The target is an NADPH-dependent FMN reductase-like domain-containing protein from Actinomycetes: MEILGIAGSLRAQSFNRRLLAAARHELPEDARLVVWDGLAAVPPFDEDAEDGPVPPAVAGLREAIGSATALLIATPEYNGSLPGQLKNALDWASRPHGAGVLTGKPVAVVGASPSPNGAALAQGDLLRVLATAGASVVGGPVAVGQAFRRFDEHDRLLDHDLREALGGVLAELVGRVVA

The starting binder is a nanobody, numbered sequentially rather than by an antibody scheme: EVQLVESGGGLVQPGGSLRLSCAASGRGFRIPDMAWYRQAPGKGRELVAGIDDGGSTDYADSVKGRFTISRDNAKNTLYLQMNSLRPEDTAVYYCAALVVDLSVVGPSEDDFTEYWGQGTLVTVSS

Predicted starting complex, target first:
């Protein structure tokens, strides 16, 4: 079984990429997490562009989501919400309305930030966006606050309560798709 | 650029005390979070204690009650008071800081940079 991971930050060494790496450590042996790296290349959503050629990054995004059994999104918090680039990618992935690759897709949301709130506001907005786009939200939020000091050198979460919360979200995500 | 310099390491007997310091040099930055890590020979690096700029602290279970982390925000200096030292506390101790430019208001994750010191050796031996 394959779970697609998307980090909302464009940085290669973001806390949310580290959180996806931590999630990989918590998966059962028969599940794999594959991180999608194309977020930066997704062009601005434009309804006029929908009738034209599909931009390559949008096609890649839709193929990655469509072929994955489930989706795990790890979001930072920019200005109290999810990053605009992440929202933009979801706008593309939600189309066509009612028939996009997000429709019925099992999804879970986690987040990490340097502040104590662990991207909680961004995760709340992202959960609402995903539900409105027709995804099957099965897990989250998990708020990893003060993320600077939450990971070991192998990207495992150091805090037992956070590991348990992350493990619980992953178990829900895997349990939904194994049945 | 920010440089972190640790000091205060050395050889100490079991039951003894040491105080580590870490000075952050440079201008034009804030340090929202700082931490001490340690790495014993043949082991992974582990968090010892952390402290944010509001004074909120965390400690590894193995050091609670024996170690005290503190910081002087005006001097950008981090401290670790280590009491009741044990042989298993022997390690290289590293200072780490999460830094952001003073001009950034409402920073996002991308505005932070991690800096690490070179480490200071603490040996606890009879």

The site is mostly loops. The binder's CDR1 and CDR2 face target residues Q146 to R150, while CDR3 reaches across target F148 and P114 toward R11, F15 and Y78. All structures and binding effects here are model predictions, and experiments might show otherwise. Each variant is made from the parent, the best design so far.

D52W replaces a CDR2 aspartate that hydrogen-bonds to target Q146. The binder bearing it is predicted to fall far short of the parent. No reliable pose emerges, so it is only an inference that the bulky indole cannot fit this polar spot.

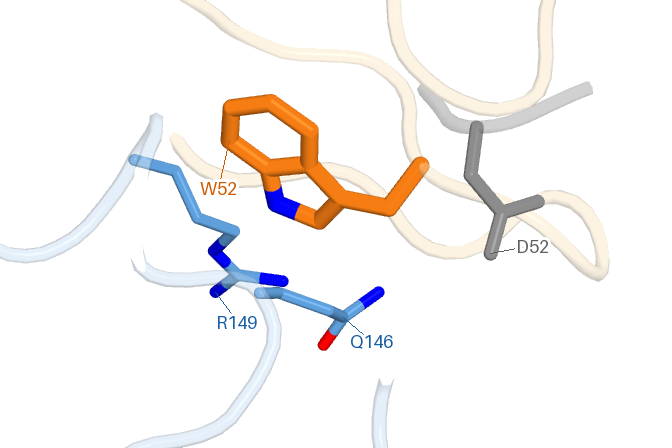
D52W beside target Q146 and R149, with the old side chain gray, the new one orange and target residues blue. In every panel, a dashed line is a polar contact in that particular model; the text counts only contacts that most of the models share.

D33Q changes a CDR1 aspartate that lies against target F148 and forms a salt bridge with R149. On a computed first pass, it seems to hurt binding. Glutamine touches target Q146 and F148 and hydrogen-bonds to the P114 backbone, which apparently does not repay the lost charge pair.

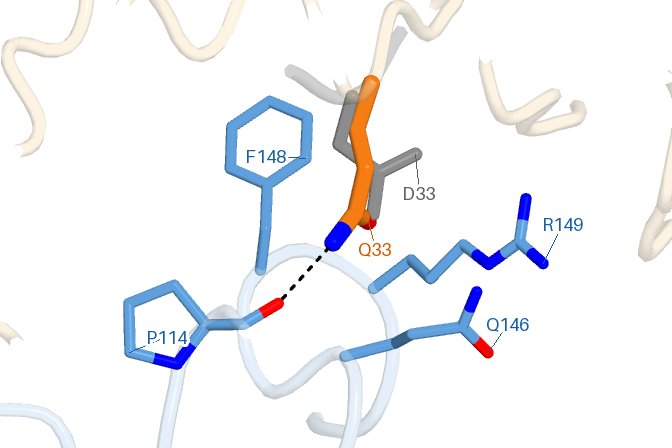
D33Q with target P114, Q146, F148 and R149.

D33E lengthens that same partner of target F148 and R149 by one methylene. With this substitution, the binder is expected to bind less strongly. The salt bridge survives, but binder L98 loses target P114, suggesting that side-chain length matters as well as charge.

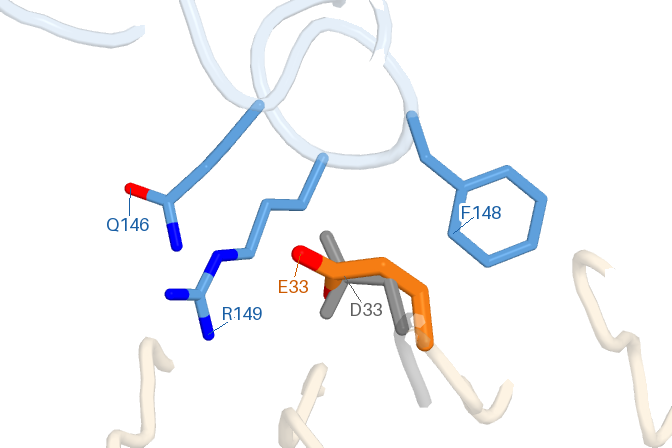
D33E with target Q146, F148 and R149.

E109Q neutralizes a CDR3 glutamate that touches target S14, F15 and P76 and hydrogen-bonds with R11, F15 and N16. The variant underperforms the parent in the prediction. Glutamine merely grazes target Y78, so the old network probably depends on the carboxylate.

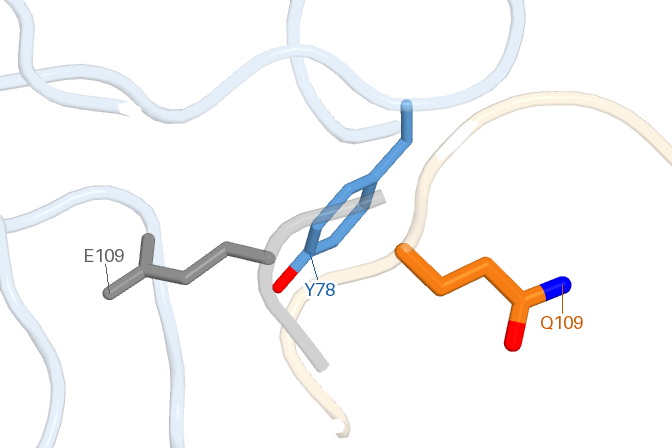
E109Q near target Y78, with the old binder laid onto the new pose.

L98Y replaces a CDR3 leucine nestled among target F15, P114 and F148. As modelled, it seems binding-neutral and is not kept. Tyrosine still meets both phenylalanines, which may be enough despite the loss of P114 and some contacts elsewhere.

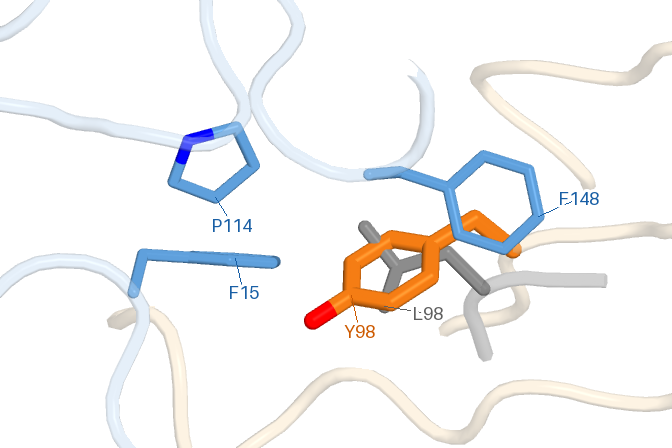
L98Y with target F15, P114 and F148.

E109D shortens the glutamate held by target R11, S14 to N16, and P76. So edited, the binder is predicted to bind more strongly, and it becomes the parent. Aspartate settles among different target residues, P76, E77, S113 and P114, hydrogen-bonding to the E77 backbone and to S113. The shorter acid likely fits this niche between loops, where its carboxylate can accept hydrogen bonds.

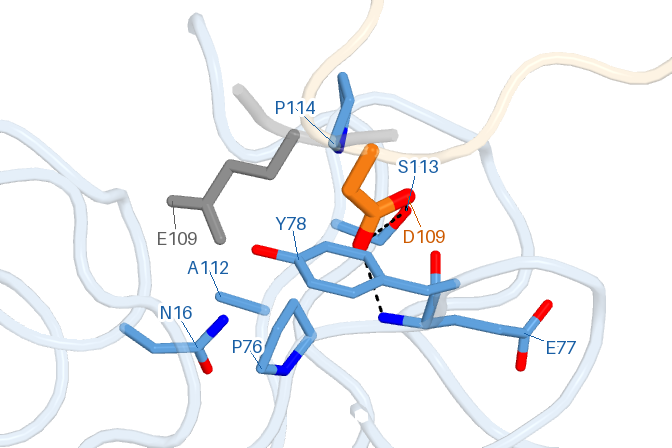
E109D with target N16, P76, E77, Y78, A112, S113 and P114.

S108T adds a methyl to a CDR3 serine that rests on target Y78 and hydrogen-bonds to the N79 backbone. Its computed performance is below the parent's. Threonine keeps Y78 but loses the hydrogen bond, and binder D109 loses part of its hold on target E77. Branching may push the loop out of position.

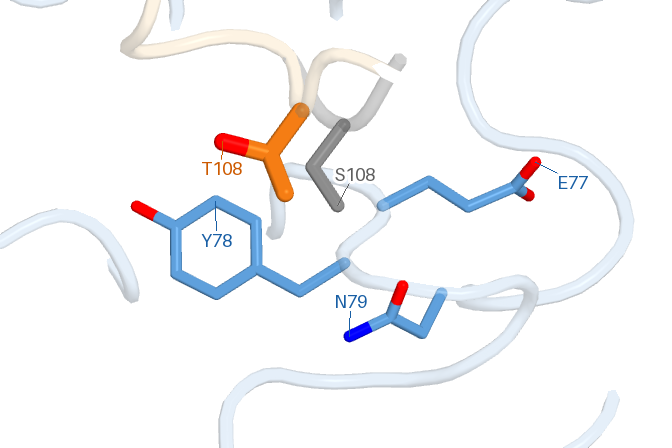
S108T with target E77, Y78 and N79.

D109V puts a nonpolar side chain in place of the aspartate bonded to target E77 and S113. In the model, it seems to hurt binding badly. Valine only brushes target Y78 and P114, presumably because its side chain cannot make those hydrogen bonds.

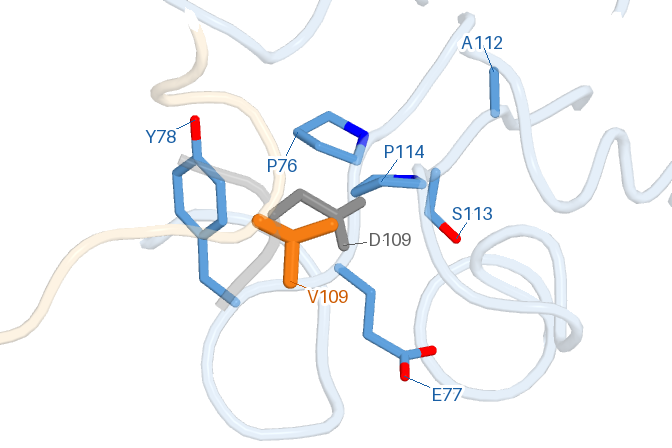
D109V with target P76, E77, Y78, A112, S113 and P114.

T57A trims a CDR2 threonine in marginal contact with target R149. The binder is expected to bind about as strongly, and the parent stays. Alanine makes no lasting contact, consistent with a peripheral position.

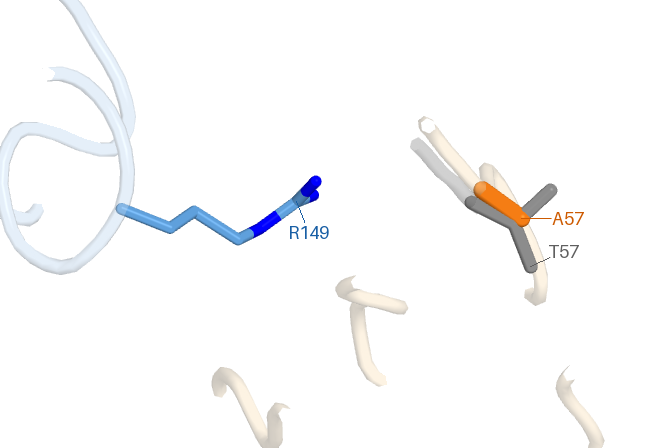
T57A with target R149.

F112W enlarges a CDR3 aromatic that leans on target P114. The binder bearing it is predicted to outperform the parent, and the substitution is carried forward. Tryptophan lies against target Q13 and F15, and its backbone hydrogen-bonds to R11. Binder L98 regains target F15, and binder P107 gains a backbone hydrogen bond with target N79. These gains plausibly outweigh contacts lost at target F148 and Y78.

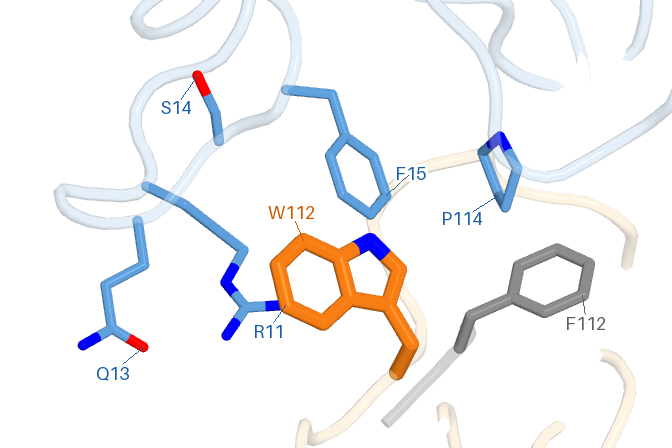
F112W with target R11, Q13, S14, F15 and P114.

W112V swaps the ring covering target Q13 and F15 for a small branched group. A quick look at the prediction suggests weaker binding. Valine retains target F15 and the backbone bond to R11 but loses Q13, probably for lack of reach.

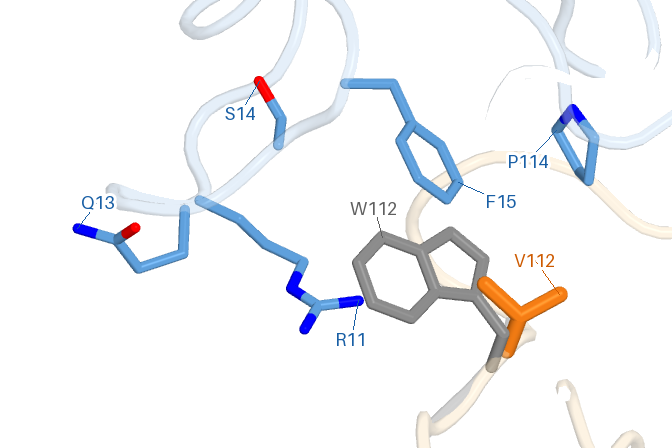
W112V with target R11, Q13, S14, F15 and P114.

W112Q exchanges the same ring on target Q13 and F15 for a polar amide. With this change, the binder is expected to bind much less strongly. Glutamine keeps the backbone bond to target R11 but turns to P114. Valine's milder penalty suggests that nonpolar surface matters here.

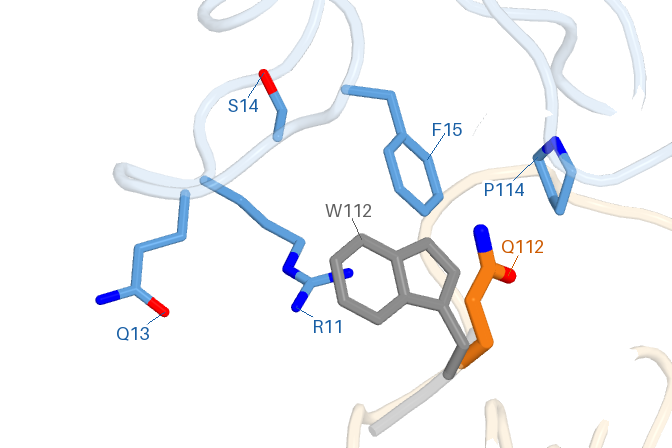
W112Q with target R11, Q13, S14, F15 and P114.

P32K replaces a CDR1 proline that has no persistent target contact. The variant outperforms the parent in the calculation and takes its place. Lysine reaches target P114 without forming a salt bridge. The benefit may come from its long aliphatic stem, or from freeing the backbone of proline's constraint.

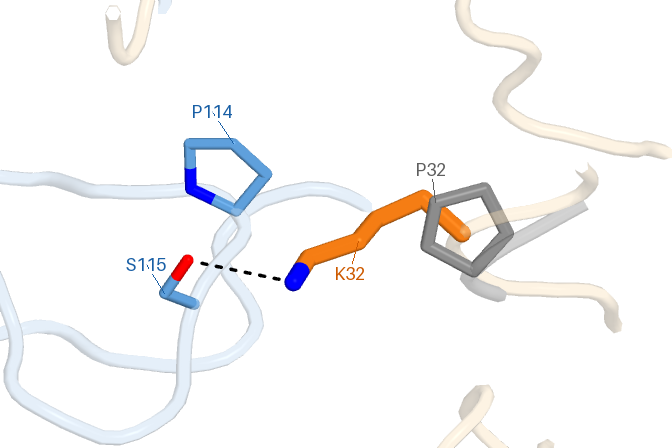
P32K with target P114 and S115.

D109H substitutes an imidazole for the carboxylate bonded to target E77 and S113. As computed, it seems very damaging to binding. Histidine leaves the niche and only skims target N79, likely being too bulky and lacking the negative charge.

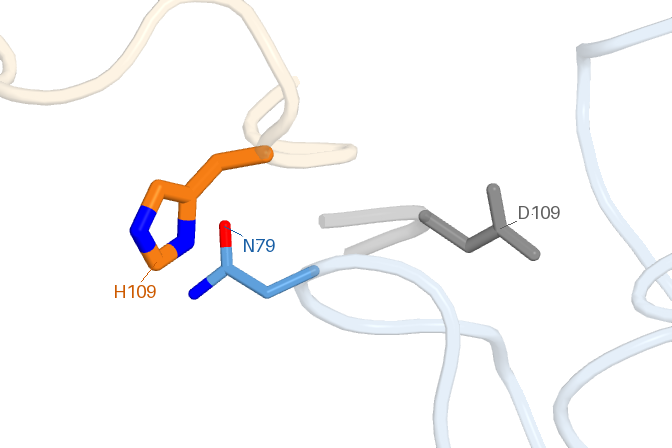
D109H near target N79, with the old binder laid onto the new pose.

D109Q gives that same partner of target E77 and S113 a longer, neutral side chain. This binder is predicted to bind far less strongly. Glutamine finds no stable contact, binder P107 lets go of target N79, and binder W112 loses target Q13. The aspartate therefore appears to anchor the surrounding loop.

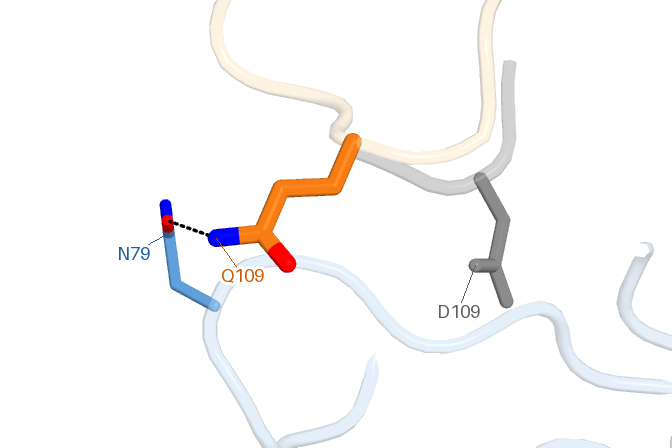
D109Q near target N79, with the old binder laid onto the new pose.

G50K adds a long, positive side chain at a CDR2 glycine lightly touching target R149. The binder bearing it is modelled to underperform the parent by a wide margin. There is no dependable pose to explain this, though crowding and repulsion from target R149 and R150 are plausible.

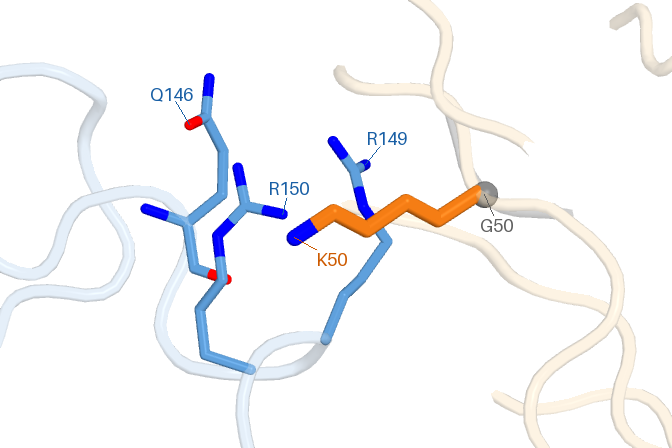
G50K with target Q146, R149 and R150, the variant laid onto the earlier design's pose.

The best design carries P32K, E109D and F112W, and is predicted to bind far better than the start, with a confidently modelled interface: EVQLVESGGGLVQPGGSLRLSCAASGRGFRIKDMAWYRQAPGKGRELVAGIDDGGSTDYADSVKGRFTISRDNAKNTLYLQMNSLRPEDTAVYYCAALVVDLSVVGPSDDDWTEYWGQGTLVTVSS

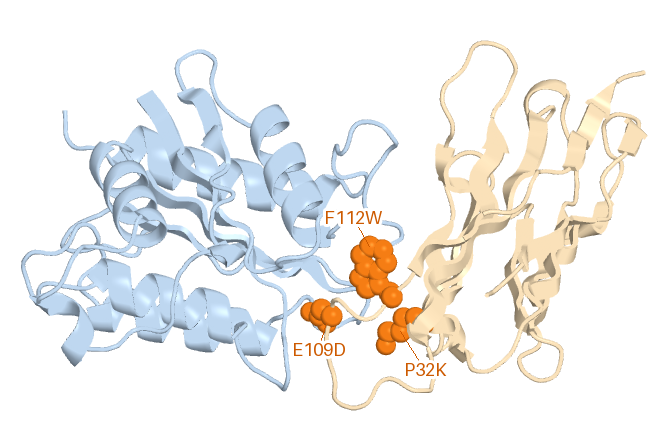
The whole final complex, target pale blue and binder pale orange, with side chains that differ from the start as orange spheres.

The predictions favor a binder with a short acid at 109, bonded to target E77 and S113, and a broad aromatic at 112, best as tryptophan against target Q13 and F15. They also favor lysine over proline at binder 32 and aspartate at 33, facing target R149. Binder D52 supplies a hydrogen bond to target Q146, and either leucine or tyrosine at binder 98 spans target F15 and F148. Binder D58 pairs with target R149 and R150, and binder D110 bonds to target S9, R11 and Y78, though neither is tested by substitution. The predictions argue against neutral replacements at binder 109, small or polar residues at 112, longer side chains at 33, branching at 108, tryptophan at 52 and lysine at 50.